The surface that this nanobody covers on its target, a DUF5615 domain-containing protein from Microcystis, takes in the N-terminal segment, one face of a helix, a short strand and the neighbouring loops. It mixes aromatic and aliphatic side chains with polar groups and exposed backbone.

Target sequence: MSEWGIAKMLSFLLDEHISPTVAEQISRKRPEILIFPLITWQEGRYLADSDEIVLKAATEAQLTLVTYDQNTIPPLLCEWGEAQKSHSGVIFIDYQSIPPSNFGLLIRSLLALWDLQGKQDWTNRLVYLKPKI

Starting nanobody: EVQLVESGGRLVRTGGSLRLSCAASGSISSIVLMGWFRQAPGKEREVVALIQSYYGSAWHADFVKGRFTISRDNAKNTVYLQMNSLKPEDTAVYYCAALTLPPSLDYWGQGTQVTVSS

Here is the predicted structure of the unmutated complex.
């Protein structure tokens, strides 16, 4: 499991509201961080799929979902909890504190989270992303 | 479903150079990360260098920075490790590895021996 050391840390799947540019810049600055935009992941295979299909695919790939959707994801996670289904973590972002158009703030915030908590077990973790000003 | 074949390991003198190759075949579209690891006798296997498939971004361990360079030839599905300024402590079996998503699985080659003589 940990033979990949750095490569087996927190890995991100960015929902469709997050520009692929965020993934590109993080990957360029920190090549050790696996990060994929949903828009192009698997050649866009999951774009327009339901939140449950996206969450399931993310979990099978051991990717932590990064999302602005605080309305439909939380009820789904409650259903999964009742069914004793596990997930690989979800990171929620608030539009007002970290607007999607502010790439710099979002990049800094994701990097700060990765540096602080990237080695932790992300199974079933739910985190609200704190802005790193 | 992924097969990895390393080549290029041999005996080389201190200060010499060597290039390792790793050819990937099978279900290669699912590979998100490839890398080189090494294991000297009696030591734990350690990561040497990694390369992301999607962005081509490369990472090198501090003990090889400036001496080793990982690269990828997308047309040949082959990853290389260029090893310069070799030292006796670089003597090890070098393994190629690949990480797939989904599912999250590790694949390993059989290893290639690199021996650096004084």
């Amino acid at each position: 499991m940990s033979e990949w050391g750095i490569a087996k840390m927190l890995s991100f799947l960015l929902d469709e509201h997050i520009s692929p540019t965020v993934a590109e810049q993080i990957s360029r600055k920190r090549p050790e961080i696996l990060i994929f935009p949903l828009i192009t992941w698997q050649e866009g295979r999951y774009l327009a799929d339901s939140d449950e299909i996206v969450l399931k695919a993310a979990t099978e790939a051991q990717l932590t979902l990064v999302t602005y959707d605080q309305n439909t994801i939380p009820p789904l996670l409650c259903e999964w909890g009742e069914a004793q289904k596990s997930h690989s973590g979800v990171i929620f972002i608030d539009y007002q504190s970290i607007p999607p158009s502010n790439f710099g703030l979002l990049i800094r915030s994701l990097l700060a989270l990765w540096d602080l908590q990237g080695k932790q077990d992300w199974t079933n973790r739910l985190v609200y992303l704190k802005p790193k000003i | 479903e992924v097969q990895l074949v390393e080549s290029g390991g041999r005996l080389v003198r201190t200060g010499g150079s060597l290039r390792l190759s790793c050819a990937a075949s099978g279900s290669i579209s699912s590979i998100v990360l490839m890398g080189w690891f090494r294991q000297a006798p009696g030591k734990e296997r350690e990561v040497v260098a990694l390369i992301q498939s999607y962005y081509g971004s490369a990472w090198h361990a501090d003990f090889v920075k400036g001496r080793f360079t990982i690269s990828r030839d997308n047309a040949k599905n082959t990853v290389y490790l260029q090893m310069n300024s070799l030292k006796p402590e670089d003597t090890a079996v070098y393994y190629c590895a690949a990480l797939t998503l989904p599912p999250s699985l590790d694949y390993w080659g059989q290893g290639t021996q690199v021996t650096v003589s004084s």

All structures and binding outcomes described here are computed, and none has been measured. Residues are numbered sequentially along each chain, not by an antibody scheme.

In the starting model, CDR2 lies against the target helix bearing Ala23, Glu24 and Ser27, while CDR3 reaches target Gln42, Ala61 and Gln62. Residues from all three CDRs and the framework gather around target Trp4. Each round makes one or more swaps in the binder and compares the variant with the reference, the best design so far, which is initially the starting nanobody.

## Round 1: Val32→Ile and Tyr55→Gly

Val32 in CDR1 rests on target Phe36, and Tyr55 in CDR2 covers target Ala23, Glu24 and Ser27. The variant with Val32→Ile and Tyr55→Gly is dropped, as it is predicted to bind far worse. No reliable complex emerges. Glycine plausibly leaves the helix uncovered, but the effects of the two swaps cannot be separated.

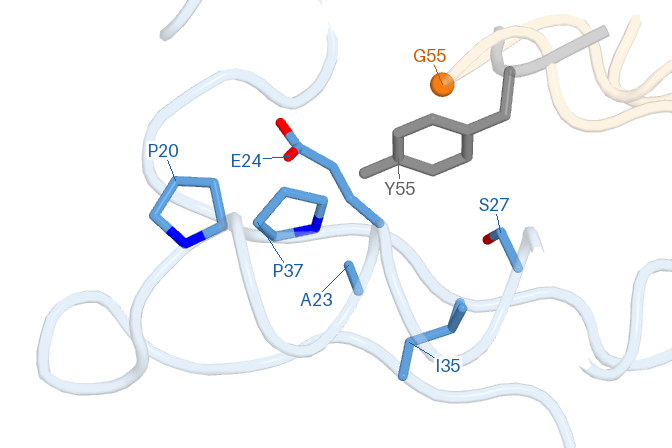
Tyr55→Gly near target Ala23, Glu24 and Ser27, with the old residue in gray, the new in orange and the target's in blue. Throughout, dashed lines are the polar contacts of just the one model drawn; some don't hold up in repeat predictions, and the text doesn't count them.

## Round 2: Tyr55→Asp

Tyr55→Asp replaces the ring on the target helix with a short acid. This mutant looks like a large step backward in the prediction, and its placement is uncertain. Aspartate probably gives up packing while bringing negative charge close to target Glu24.

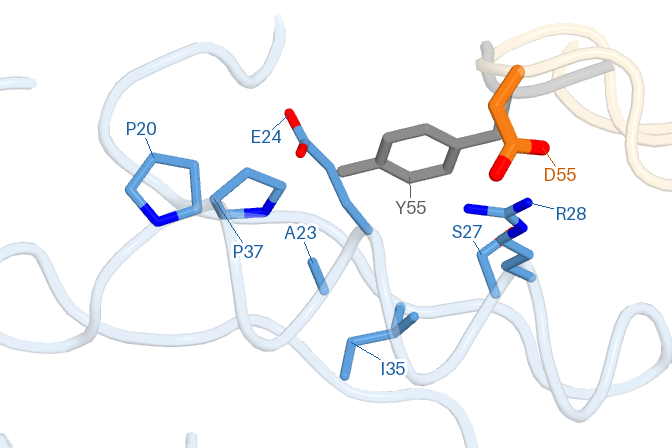
Tyr55→Asp, laid onto the earlier design's pose, beside target Ala23, Glu24 and Ser27.

## Round 3: Leu99→Tyr

Leu99 in CDR3 lies against target Trp4. With Leu99→Tyr, predicted binding holds about steady, and the reference stays. Tyrosine touches target Leu34 as well as Trp4, but binder Phe37 and Ser104 lose their packing with target Glu3 and Gln62, respectively, which may offset the gain.

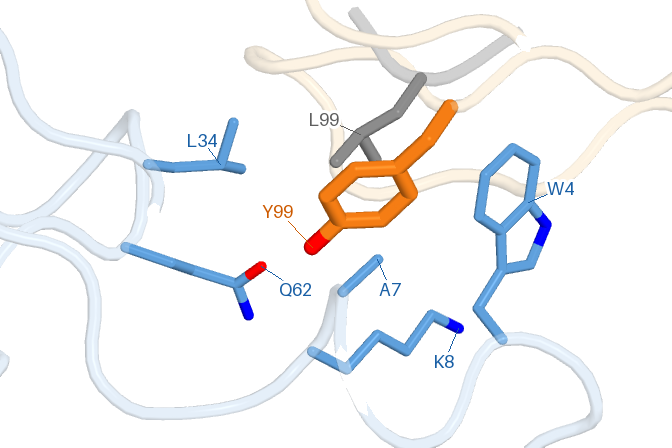
Leu99→Tyr among target Trp4, Ala7, Leu34 and Gln62.

## Round 4: Tyr54→Ile

Tyr54 in CDR2 forms a hydrogen bond with target Thr40. Tyr54→Ile is computed to be roughly affinity-neutral and is not kept. Isoleucine leans on target Phe36 instead, apparently trading a polar contact for a hydrophobic one of similar worth.

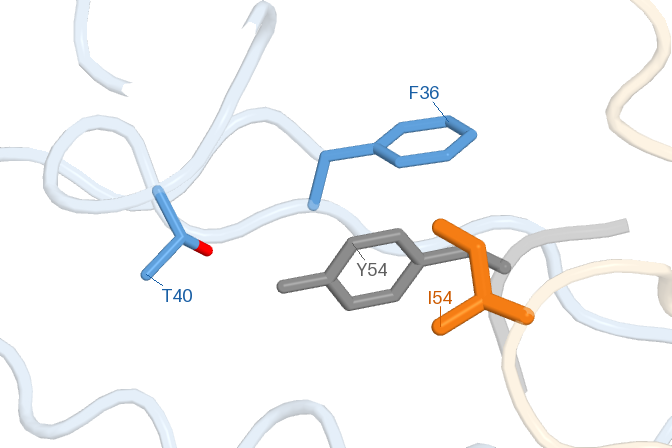
Tyr54→Ile beside target Phe36 and Thr40.

## Round 5: Ala97→Phe

Ala97, at the base of CDR3, touches target Trp4. The Ala97→Phe swap seems to hurt predicted binding severely, and modelling finds no convincing bound arrangement. A phenyl ring probably claims the space that the target's indole needs.

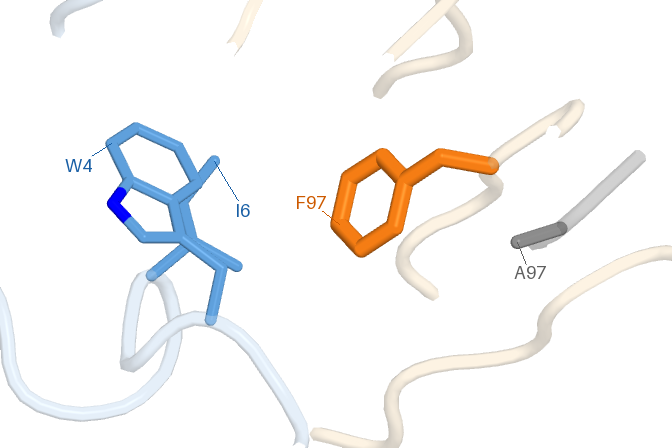
Ala97→Phe next to target Trp4 and Ile6.

## Round 6: Tyr54→Leu

Tyr54→Leu removes the side chain that hydrogen-bonds to target Thr40. The computed call is no real difference, so tyrosine stays. Leucine only grazes target Ile35, Phe36, Pro37 and Thr40, and binder Ser104 stops packing against target Gln62. The hydrogen bond again appears replaceable.

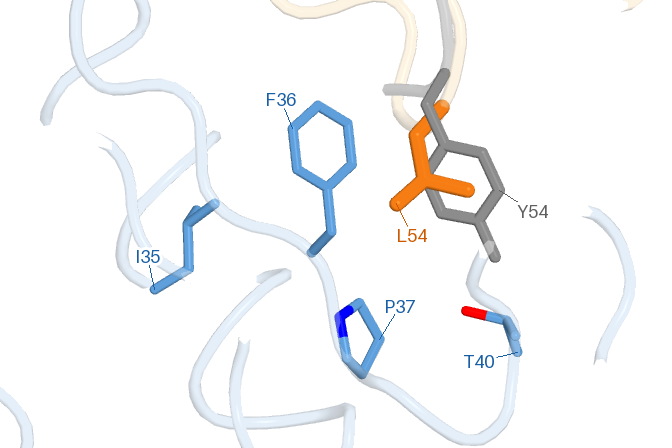
Tyr54→Leu with target Ile35, Phe36, Pro37 and Thr40.

## Round 7: Leu50→Tyr

Leu50 in CDR2 is another neighbour of target Trp4. The Leu50→Tyr variant is predicted to bind better and is kept as the new reference. Tyrosine retains that contact and extends to target Glu32, although binder Trp59 parts from target Ile6 and Glu32, and binder Ser104 loses its hydrogen bond to target Gln62. A broad ring may fit beside the indole well enough to outweigh these losses.

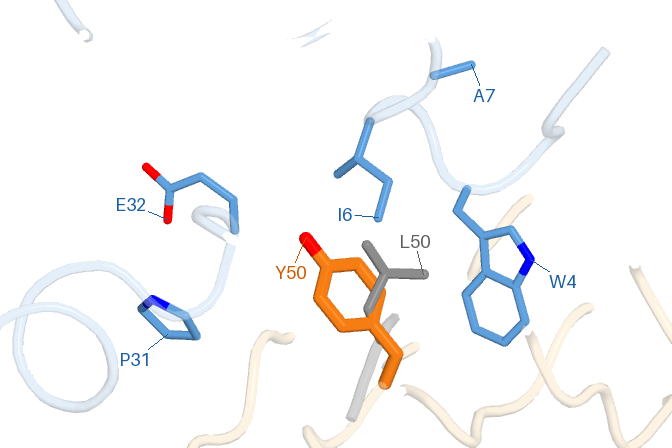
Leu50→Tyr among target Trp4, Ile6, Pro31 and Glu32.

## Round 8: Tyr55→Asp

Tyr55→Asp again removes the ring from target Ala23, Glu24 and Ser27, now with Tyr50 in the binder. The mutant looks like a major setback for modelled binding and yields no dependable pose. Tyr50 evidently cannot compensate for the likely loss of packing and the added repulsion.

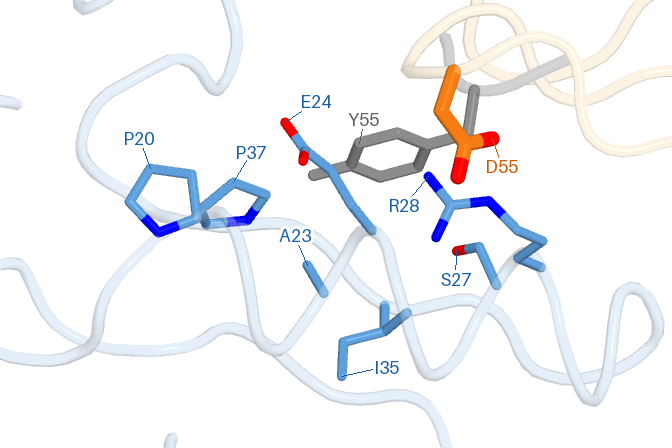
Tyr55→Asp facing target Ala23, Glu24, Ser27 and Arg28.

## Round 9: Gln52→Thr and Pro102→Ser

Gln52 in CDR2 hydrogen-bonds to target Ser27 and the backbone of target Pro31 and Ile33, while Pro102 in CDR3 sits against target Trp41, Gln42 and Ala61. With Gln52→Thr and Pro102→Ser, predicted binding deteriorates relative to the reference. Threonine merely brushes target Ser27 and Pro31, and serine hardly reaches target Gln42, Glu60 and Ala61. The lost hydrogen bonds, the lost packing or both could be responsible.

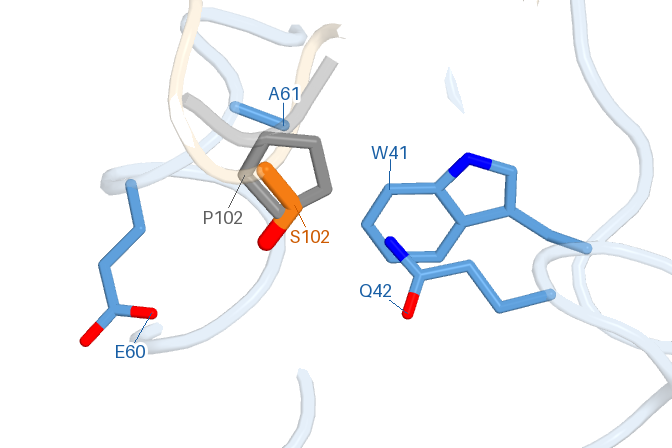
Pro102→Ser near target Trp41, Gln42, Glu60 and Ala61.

## Round 10: Tyr55→Phe

Tyr55→Phe takes only the hydroxyl from the ring covering the target helix. The swap is predicted to be about affinity-neutral, and the reference is unchanged. Phenylalanine keeps the contacts with target Ala23, Glu24 and Ser27 and adds Pro37, suggesting that the ring does most of the work.

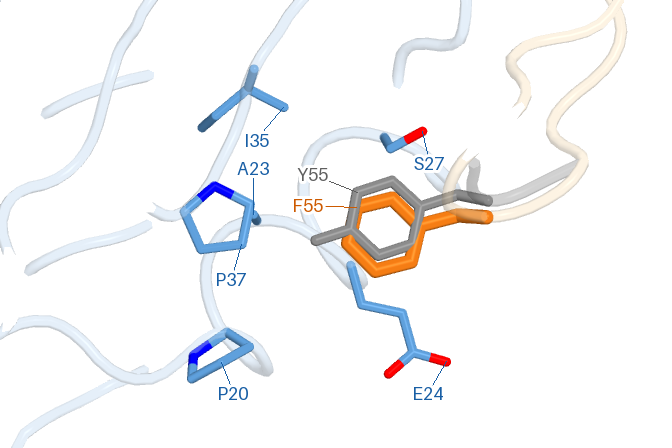
Tyr55→Phe beside target Ala23, Glu24, Ser27 and Pro37.

## Round 11: Gln52→His

Gln52 links target Ser27 with the target backbone at Pro31 and Ile33. The Gln52→His swap seems to do great harm to computed binding. Histidine preserves the bonds to Ser27 and Pro31 but misses Ile33. Its rigid ring probably cannot match the geometry of the flexible amide, though this may not explain so large a drop.

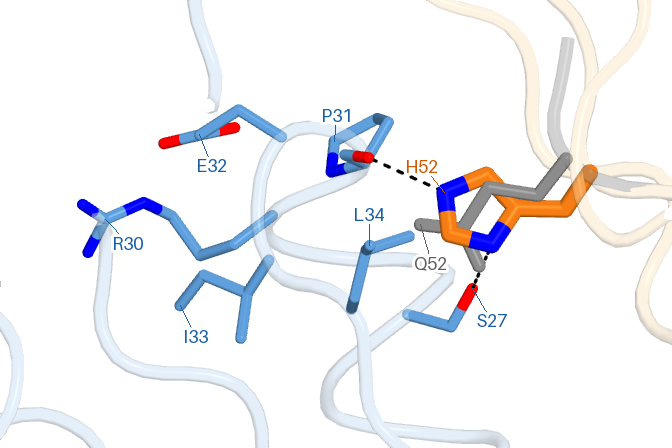
Gln52→His among target Ser27, Pro31, Ile33 and Leu34.

## Round 12: Tyr55→Asn

Tyr55→Asn puts a small neutral amide where the ring meets the target helix. The call on predicted binding is worse. Asparagine hydrogen-bonds to target Ser27, but binder Gln52 and Ser57 lose their bonds to that residue. The new bond seems to displace existing ones without replacing the packing.

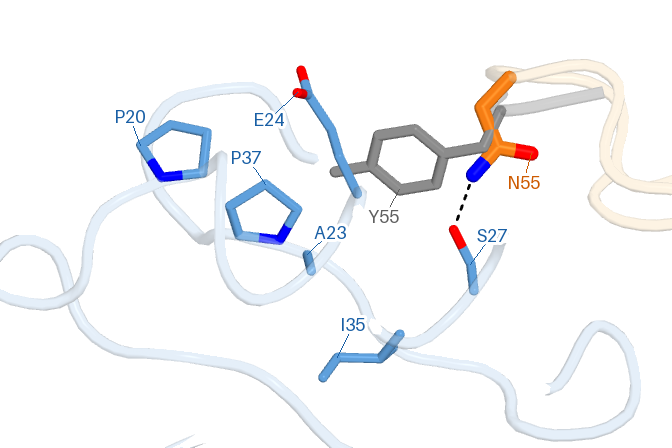
Tyr55→Asn near target Ala23, Glu24 and Ser27.

## Round 13: Leu101→Phe

Leu101 in CDR3 fits against target Phe36 and Ala61. The Leu101→Phe variant is expected to bind less well and is set aside. Phenylalanine has the same partners, and binder Ser104 even gains a contact with target Met1, so the contacts do not explain the decline.

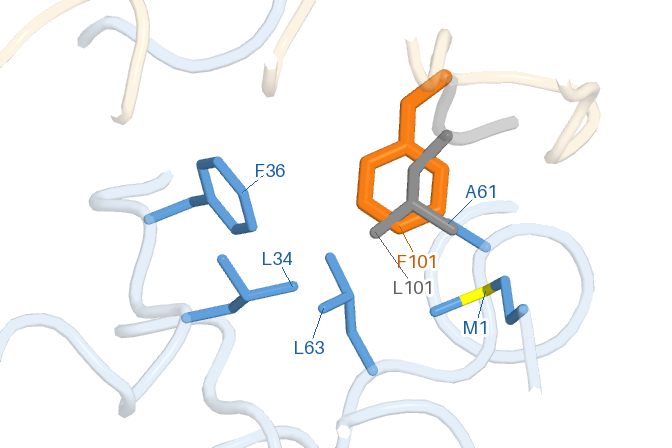
Leu101→Phe among target Met1, Leu34, Phe36 and Ala61.

## Round 14: Tyr50→Leu and Tyr55→Leu

Tyr50→Leu removes the ring beside target Trp4 and Glu32, and Tyr55→Leu removes the one on the target helix. The double mutant looks like a long step backward in the prediction, with no trustworthy model of the complex. Undoing round 7 presumably costs something and leucine may cover the helix less well, but their shares are unresolved.

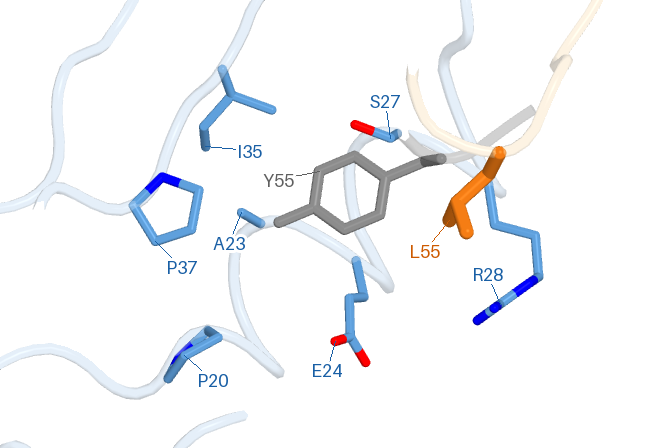
Tyr55→Leu facing target Ala23, Glu24, Ser27 and Arg28.

## Round 15: Tyr54→Leu

In the present reference, Tyr54 rests against target Thr40 without a hydrogen bond. With Tyr54→Leu, predicted binding improves, and the design carrying Tyr50 and Leu54 becomes the reference. Leucine makes only glancing contact with target Ile35, Phe36, Pro37 and Thr40, which does not account for the gain. The same swap is neutral in round 6, perhaps because there it costs a hydrogen bond.

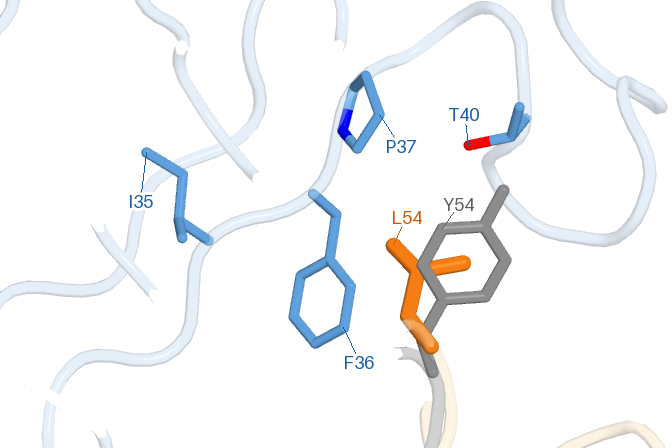
Tyr54→Leu beside target Ile35, Phe36, Pro37 and Thr40.

## Round 16: Tyr55→Ser

Tyr55 now covers target Ala23 and Glu24 and hydrogen-bonds to the backbone of target Pro20. Tyr55→Ser is computed to be strongly affinity-reducing. Serine touches and hydrogen-bonds to target Ser27, while binder Ser57 trades its bond to that residue for one to the backbone of target Arg28. Polar contacts again seem a poor substitute for a broad ring.

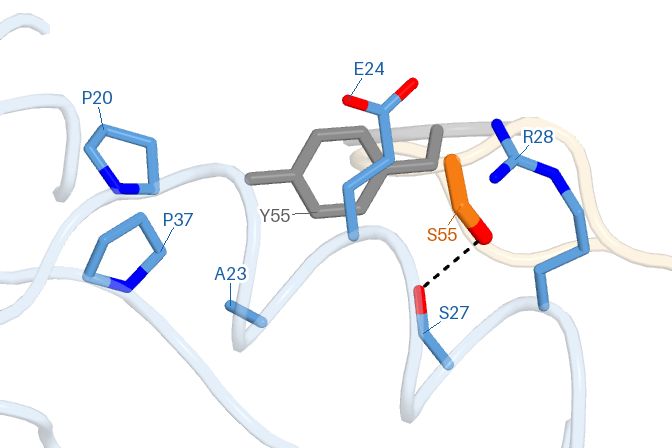
Tyr55→Ser near target Pro20, Ala23, Glu24, Ser27 and Arg28.

## Round 17: Tyr55→Phe and Pro103→Leu

Tyr55 contacts target Pro20, Ala23 and Glu24, whereas Pro103 in CDR3 scarcely reaches target Glu60. Together, Tyr55→Phe and Pro103→Leu seem to help predicted binding, and both enter the reference. Phenylalanine covers target Ala23, Glu24 and Ser27, while leucine meets target Leu34 and makes a backbone hydrogen bond to target Gln62.

Elsewhere, binder Tyr50 gains a hydrogen bond to the backbone of target Pro31, and binder Asp106 engages target Ser2. Binder Gln52 and Leu101 lose their bonds to target Ser27 and Gln42, and binder Pro102 leaves target Trp41. The neutral result of round 10 points toward the new hydrophobic contact of Leu103, but that swap is not tested alone.

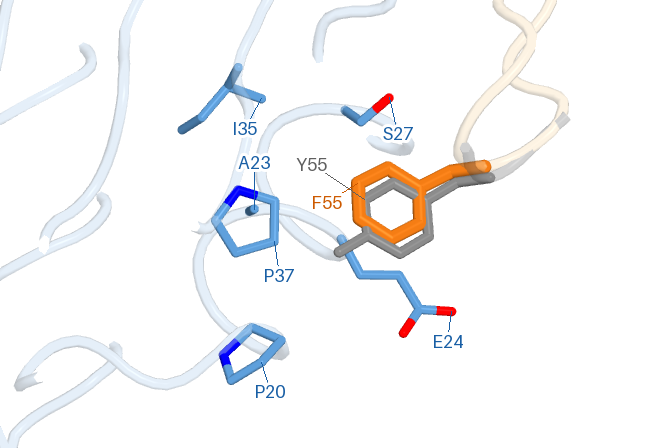
Tyr55→Phe with target Pro20, Ala23, Glu24 and Ser27.

## Round 18: Phe55→Leu

Phe55→Leu substitutes a branched aliphatic side chain for the ring on target Ala23, Glu24 and Ser27. The computed call is weaker binding, so phenylalanine stays. Leucine touches the same residues, and its smaller, less planar surface may simply fit them less closely.

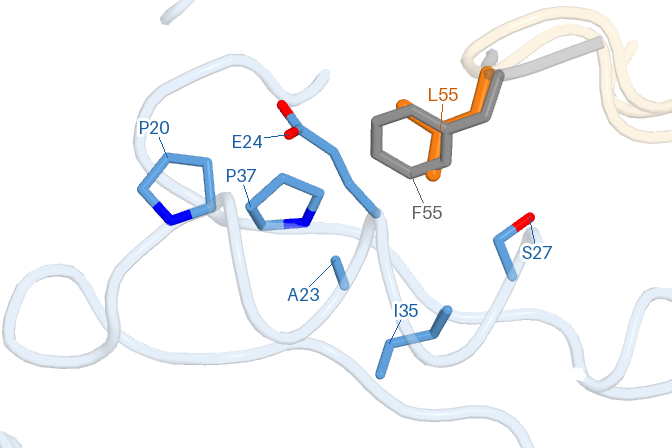
Phe55→Leu beside target Ala23, Glu24 and Ser27.

## The resulting interface

The best design overall is that of round 17. It carries Leu50→Tyr, Tyr54→Leu, Tyr55→Phe and Pro103→Leu, and is predicted to bind far better than the starting nanobody.

Final sequence: EVQLVESGGRLVRTGGSLRLSCAASGSISSIVLMGWFRQAPGKEREVVAYIQSLFGSAWHADFVKGRFTISRDNAKNTVYLQMNSLKPEDTAVYYCAALTLPLSLDYWGQGTQVTVSS

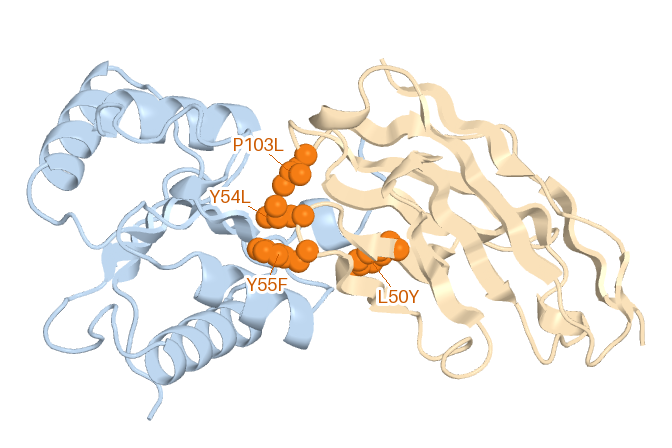
The whole final complex, with the target in pale blue, the binder in pale orange and the side chains that differ from the start as orange spheres.

The predictions favor a binder that surrounds target Trp4 without crowding it. Tyrosine is preferred to leucine at binder position 50, alanine is much preferred to phenylalanine at 97, and position 99 accepts leucine or tyrosine. Against the target helix they favor an aromatic ring at binder position 55, either phenylalanine or tyrosine, with glutamine at 52 to hydrogen-bond to the backbone of the adjoining target loop.

Around target Leu34, Phe36 and Ala61, the favored design has leucines at binder positions 54, 101 and 103, although the benefit at 54 depends on context and the evidence for 103 comes from a paired swap. The choices to avoid, as far as the predictions go, are bulky rings at 97 and 101, histidine at 52, and small, acidic or aliphatic residues in place of the ring at 55.